# Fitting a nanobody to a helix end and its adjoining loop

How can a binder grip a surface that mixes greasy side chains with exposed backbone? This site, a helix end and the following loop, presents leucine and aromatic rings to cover, polar backbone groups that need partners when buried, and a charged arginine. It belongs to a peptidoglycan binding-like domain-containing protein from Streptomyces sp. NTH33.

Target: MPADPDGPGTLREGGTGPDVAELQQRLLRVPDVYRDGSTGGHYDSTLKAAVARFQLWYGISGDETGVYGDDTRRALESRTTLDDG

Starting nanobody: QVQLVETGGGLVQAGGSLRLSCAASGNISSIKITGWFRQAPGKQRELVAAINSYGNTEYADSVKGRFTISRDNTKGSVYLQMNSLKPEDTAVYYCAAQSRYGPPGRYSYWGRGTQVTVSS

The two are predicted to dock like this:
């Protein structure tokens, strides 16, 4: 899990694949951040805006706005696990 | 208790620029997010831009690349630099804030608004 901010773990606009679909599925679990969003595995401008909103609302430092880097992933995964409950 | 006061509105020609300022007073440590909303006659109020203390920002698609939100870290004042203004930017602009004690996404504090008019 070592963070490589620009490596294969970072997701950004234009990306595709199952990692993007997982991001989309997790964002749908966060209230009002990605309402009615797609889970098709395409990092489009709608997803970028949702990531930026998540970062803004939850105070994520360390990642570029709208880019799903290590800090954003850590925060999202911690909020969308069953252990949060 | 938080009070928000907008300044900097006015009349400007298309293509011009304005800078709005939002001053906060009262329990300003309770502010998590400050944003700018606008409402044109006959339209619903819409978010223009928002910023938190970490520098994360959000912009409406209609203003990206033309408007920049920023924050003065000493007083917590928030600014909206509006460049390349268009007649469709004409609206009353409101400063608003989310409390750290409220649900995420809820803007609980609102200013009275400042008019921005962009002539063609």
């Amino acid at each position: 899990m070592p963070a490589d901010p620009d490596g294969p773990g970072t997701l950004r606009e234009g990306g595709t694949g199952p990692d993007v679909a997982e991001l989309q599925q997790r964002l749908l679990r966060v209230p009002d951040v990605y309402r009615d969003g797609s889970t098709g595995g395409h990092y489009d401008s709608t997803l970028k805006a949702a990531v930026a909103r998540f970062q803004l609302w939850y105070g994520i430092s360390g990642d570029e706005t709208g880019v799903y880097g290590d800090d954003t992933r850590r925060a999202l995964e911690s909020r969308t696990t069953l252990d949060d409950g | 208790q938080v009070q928000l006061v907008e300044t900097g509105g006015g009349l400007v020609q298309a293509g011009g620029s304005l800078r709005l300022s939002c001053a906060a007073s009262g329990n300003i440590s309770s502010i998590k997010i400050t944003g700018w909303f606008r409402q044109a006659p006959g339209k619903q109020r819409e978010l223009v831009a928002a910023i938190n203390s970490y520098g994360n920002t959000e912009y409406a698609d209609s203003v990206k690349g033309r408007f920049t939100i920023s924050r003065d870290n000493t007083k917590g004042s928030v600014y909206l630099q509006m460049n390349s203004l268009k007649p469709e930017d004409t609206a009353v602009y409101y400063c608003a804030a989310q409390s750290r004690y409220g649900p995420p996404g809820r803007y609980s504090y609102w200013g009275r608004g400042t008019q921005v008019t962009v002539s063609s």

All structures and outcomes here come from computational prediction, with no binding measured. Numbering is sequential along each chain, not an antibody scheme. Residues are the binder's unless marked as the target's.

Initially, Lys32 in CDR1 hydrogen-bonds to the backbone of target Trp57. Ile33 and CDR2 gather around target Leu56, while Pro104 in CDR3 meets the aromatic rings. Each variant is made from, and compared with, the best design so far.

## Thr57His/Glu58Leu

What happens when CDR2 gains a ring and loses a charge?

Result: Predicted affinity falls. His57 packs against target Thr65, which threonine only grazed. Leu58 contacts target Ala52 and Leu56 but cannot keep glutamate's salt bridge to target Arg53, a plausible source of the loss.

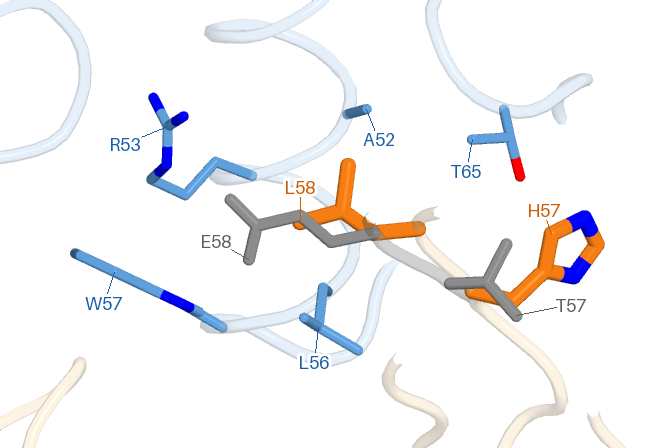
Thr57His/Glu58Leu near target Arg53, Leu56 and Thr65, with old side chains gray, new ones orange and target residues blue. These views use one predicted model apiece and draw its polar contacts as dashes; the text follows the consensus of the predictions, so the two can differ.

## Asn56Arg/Gly105Thr

How do larger residues fare in CDR2 and CDR3?

Result: They are predicted to impair binding severely, leaving no reliable pose. Asn56 had packed against target Gln55 and Leu56 and hydrogen-bonded to the backbone of target Ile60. Arginine may be too long for that arrangement.

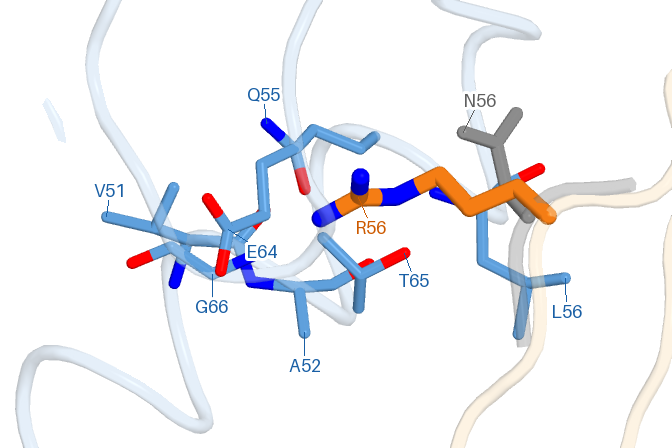
Asn56Arg overlaid on the earlier pose, near target Gln55, Leu56 and Thr65.

## Tyr54Ser/Gly105Arg

Can CDR2 give up a ring while CDR3 gains a charge?

Result: Predicted affinity falls steeply, and the binder's placement becomes uncertain. Serine lacks the broad face that Tyr54 laid against target Gly59 and Ser61. Arginine adds bulk where Gly105 just brushed target Trp57.

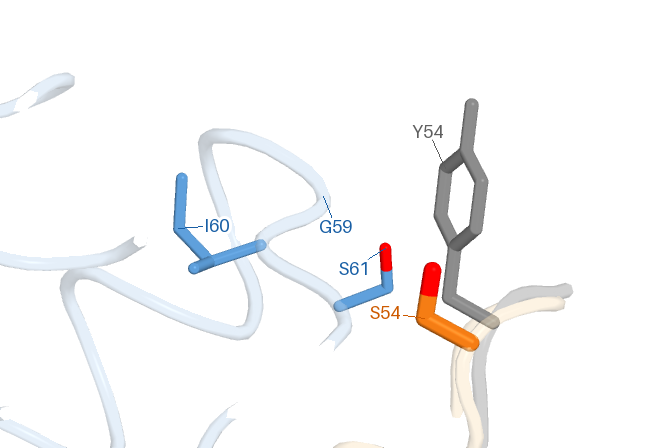
Tyr54Ser beside target Gly59, Ile60 and Ser61.

## Ala50Leu/Thr57Leu

What do two leucines in CDR2 do?

Result: They are expected to reduce affinity greatly, with no dependable pose. Ala50 and Thr57 both lightly touched target Leu56. Leucine suits a greasy neighbor chemically, but there may be too little room.

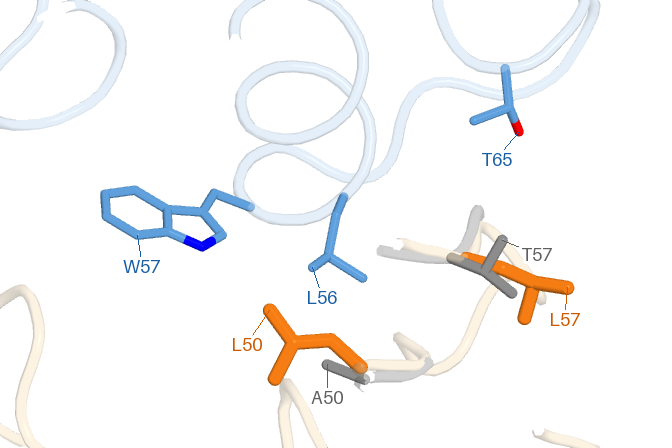
Ala50Leu/Thr57Leu overlaid on the earlier pose, near target Leu56, Trp57 and Thr65.

## Asn52Leu/Thr57Pro

How does CDR2 respond to losing two polar side chains?

Result: The pair is predicted to diminish binding sharply, and the complex is no longer well defined. Leucine cannot reproduce an asparagine side-chain hydrogen bond, and Asn52 had bonded to the backbone of target Leu56. Proline may also distort CDR2.

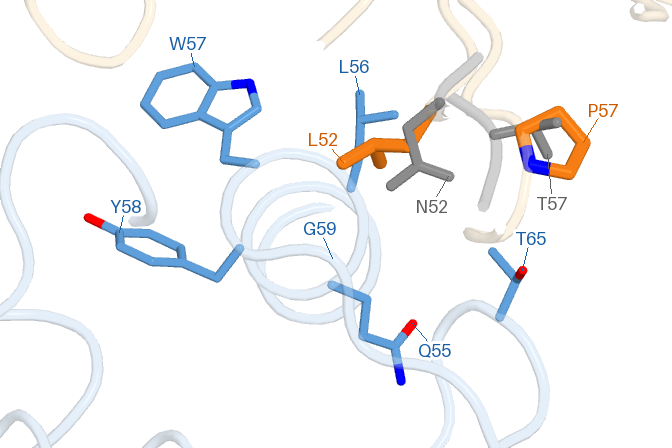
Asn52Leu/Thr57Pro overlaid on the earlier pose, near target Gln55, Leu56 and Thr65.

## Tyr54Phe/Gly105Val

What follows from removing a CDR2 hydroxyl and adding a branched residue to CDR3?

Result: Predicted affinity falls a long way, without a trustworthy pose. Phenylalanine retains the ring that lay on the target loop. Either the hydroxyl matters or valine fits poorly beside target Trp57, where glycine allowed a tight, flexible backbone.

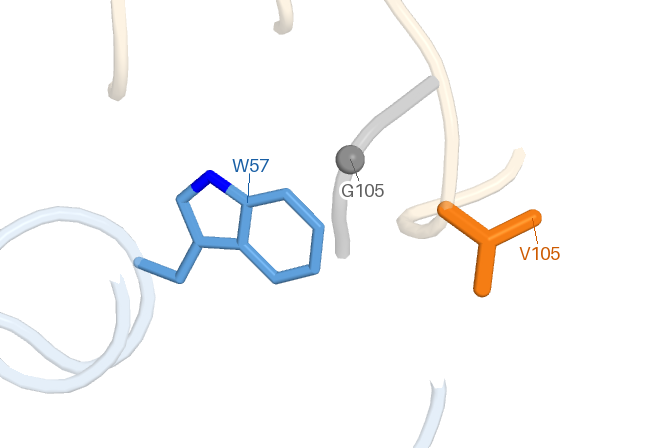
Gly105Val overlaid on the earlier pose, beside target Trp57.

## Ser53Ile/Ser108Asp

Does replacing a serine in both CDR2 and CDR3 matter?

Result: Predicted affinity is essentially unchanged. Neither position makes lasting contact with the target before or after, which probably explains the tolerance.

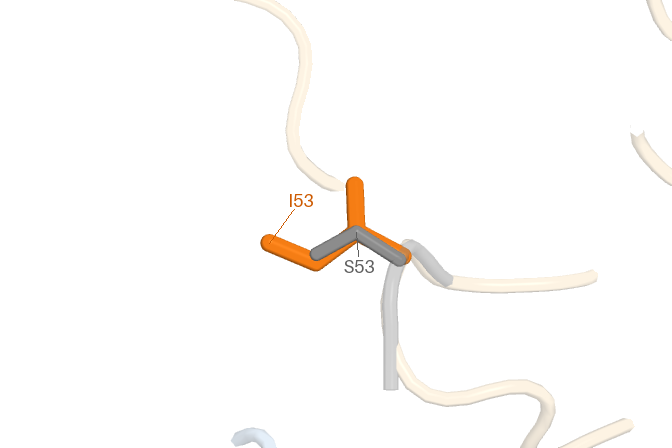
Ser53Ile, with no target residue close enough to draw.

## Asn56Asp/Gly105Tyr

What about an acid in CDR2 and a ring in CDR3?

Result: This variant is predicted to impair binding greatly and has no convincing pose. Aspartate matches asparagine's size but lacks its hydrogen-bond donor, which may be needed at the backbone of target Ile60. Tyrosine could also crowd target Trp57.

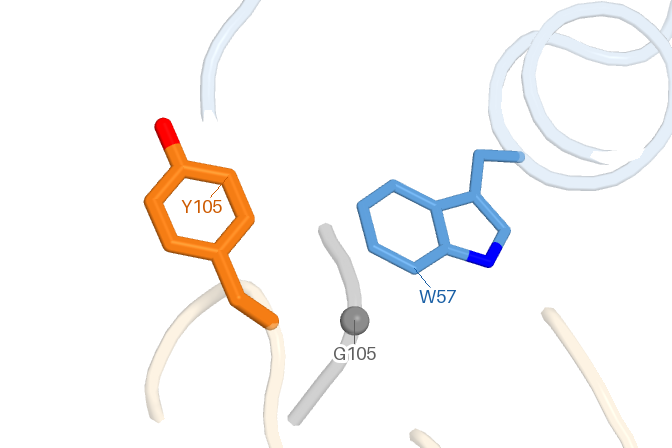
Gly105Tyr overlaid on the earlier pose, beside target Trp57.

## Tyr54Phe/Gln98Lys

How does phenylalanine fare alongside a CDR3 lysine?

Result: Predicted affinity falls sharply, leaving the pose unresolved. Gln98 only skimmed target Trp57. A second loss with Phe54 suggests that tyrosine's hydroxyl matters, although the added charge could be responsible here.

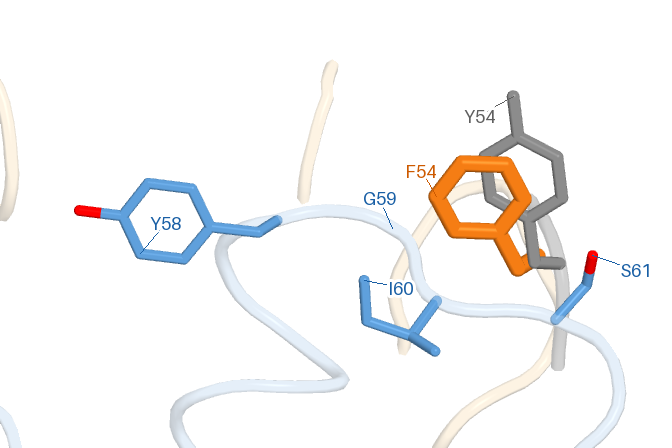
Tyr54Phe overlaid on the earlier pose, near target Gly59, Ile60 and Ser61.

## Ala50Ser/Pro104Glu

What is the effect of making CDR2 and CDR3 more polar?

Result: The pair is expected to reduce affinity drastically, with no credible pose. Pro104 had rested against target Trp57 and Tyr58. Aromatic faces suit proline's ring, and flexible, charged glutamate is probably a poor substitute. Ser50 also adds polarity near target Leu56.

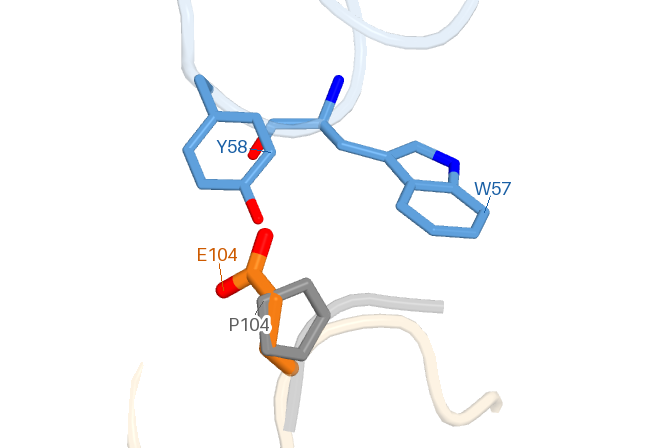
Pro104Glu overlaid on the earlier pose, near target Trp57 and Tyr58.

## Ile33Val/Thr57His

What happens when CDR1 loses a methyl group and CDR2 gains histidine?

Result: The combination is predicted to boost binding greatly and becomes the best design so far. Val33 keeps isoleucine's contact with target Leu56 but loses that with target Trp57. His57 again packs against target Thr65, this time with Glu58 retained. That packing may help, and valine may ease the fit, but their contributions cannot be separated.

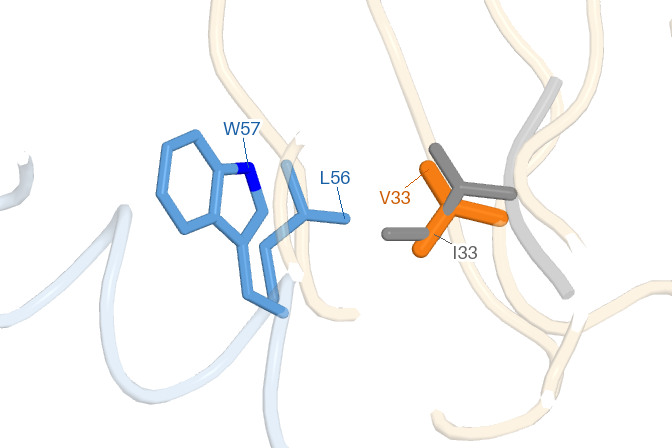
Ile33Val beside target Leu56 and Trp57.

## His57Thr/Tyr101Phe

What if threonine returns while CDR3 loses a hydroxyl?

Result: Predicted affinity falls. Histidine's packing against target Thr65 gives way to glancing contacts with target Ala52 and Thr65. Position 101 has no persistent target contact in either form, so losing histidine is the likelier cause.

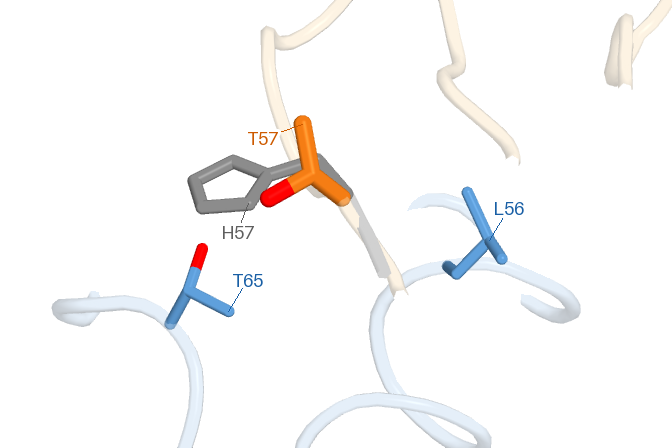
His57Thr near target Leu56 and Thr65.

## Asn56Met/His57Arg

How do two long, flexible side chains suit CDR2?

Result: They are predicted to diminish binding heavily, and no reliable pose emerges. Methionine lacks the amide of Asn56, which bonded to target Ile60, while arginine replaces the compact ring against target Thr65. Either could be disruptive.

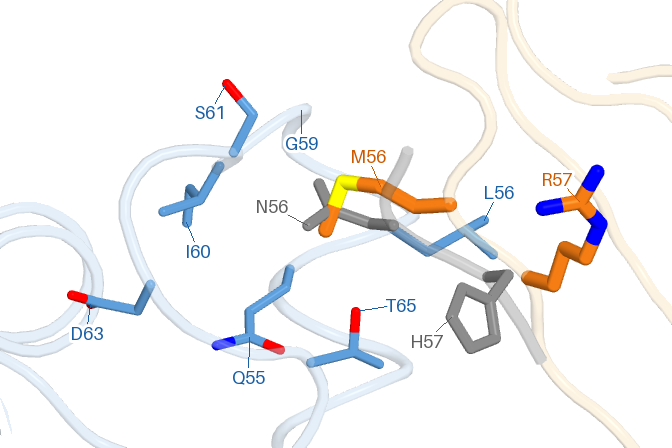
Asn56Met/His57Arg near target Gln55, Leu56, Ile60 and Thr65.

## Lys32Arg/Ser53Val

What comes of exchanging basic residues in CDR1 and adding valine to CDR2?

Result: Predicted affinity rises, and both changes are carried forward. Arg32 keeps the hydrogen bond to the backbone of target Trp57 and now also packs against that residue, as suits a flat guanidinium group. Val33 gains contact with target Trp57, and Asn52 adds a hydrogen bond to the backbone of target Gln55. Val53 makes no steady target contact, so any contribution is probably indirect.

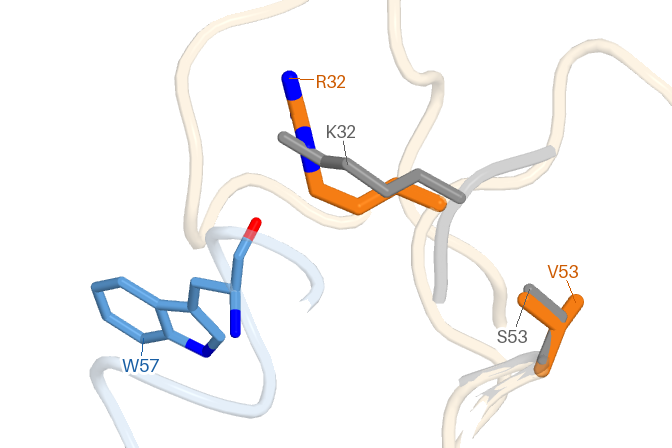
Lys32Arg/Ser53Val with target Trp57.

## His57Phe/Glu58Asp

Can CDR2 take a different ring and a shorter acid?

Result: The pair is expected to reduce affinity substantially. Phe57 still packs against target Thr65, but Asp58 scarcely reaches target Arg53 and Leu56. The salt bridge disappears despite the retained charge, suggesting that glutamate's length matters.

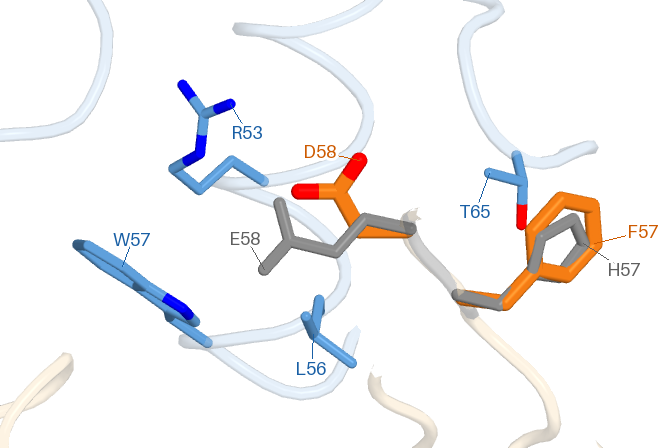
His57Phe/Glu58Asp near target Arg53, Leu56 and Thr65.

## Tyr54Met/Gln98Leu

How do nonpolar chains fare at these CDR2 and CDR3 positions?

Result: Predicted affinity falls steeply, with no secure pose. Methionine lacks both the ring and hydroxyl of Tyr54, which covered target Gly59, Ile60 and Ser61. Leu98 also removes a polar group near target Trp57, so the cause remains ambiguous.

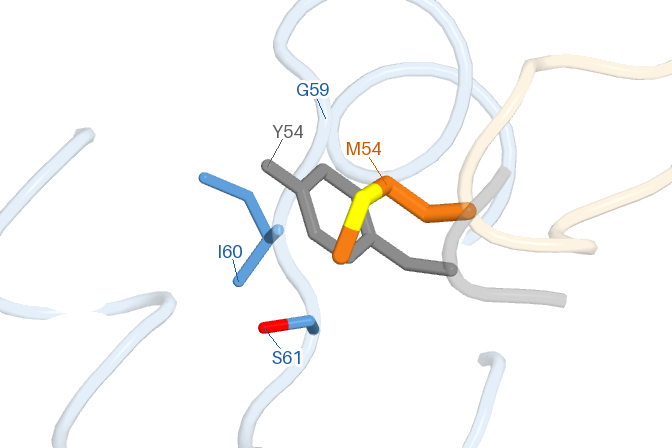
Tyr54Met beside target Gly59, Ile60 and Ser61.

## What this target wants from a binder

The best design overall carries Lys32Arg/Ile33Val/Ser53Val/Thr57His. It has a confidently modelled interface and is predicted to improve binding greatly over the start.

Final nanobody: QVQLVETGGGLVQAGGSLRLSCAASGNISSIRVTGWFRQAPGKQRELVAAINVYGNHEYADSVKGRFTISRDNTKGSVYLQMNSLKPEDTAVYYCAAQSRYGPPGRYSYWGRGTQVTVSS

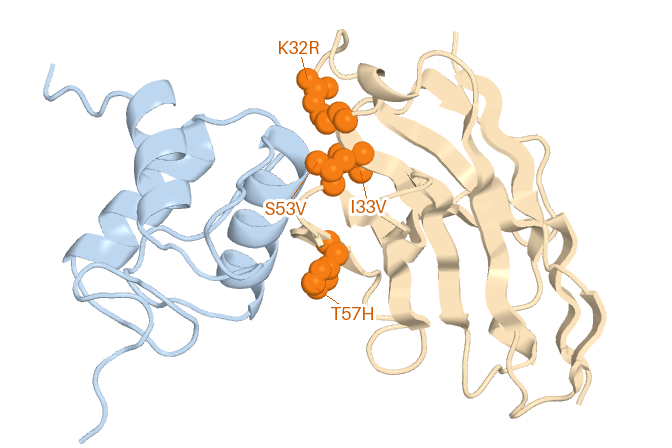
The final complex, with the target pale blue, the binder pale orange and changed side chains as orange spheres.

The predictions favor compact nonpolar contacts and well-placed polar groups around the helix end. Val33 covers target Leu56 and Trp57, Pro104 meets target Trp57 and Tyr58, and Arg32 both packs against and hydrogen-bonds to target Trp57. The small amides Asn52 and Asn56 bond to exposed target backbone, while Glu58 supplies an acid long enough to reach target Arg53. Along the target loop, the preferred rings are Tyr54 over Gly59 to Ser61 and His57 against Thr65.

Because changes came in pairs, individual preferences remain inferences. The predictions argue against enlarging Ala50 or Gly105, replacing Tyr54 or either asparagine, putting a charge at position 104, and shortening or neutralizing Glu58.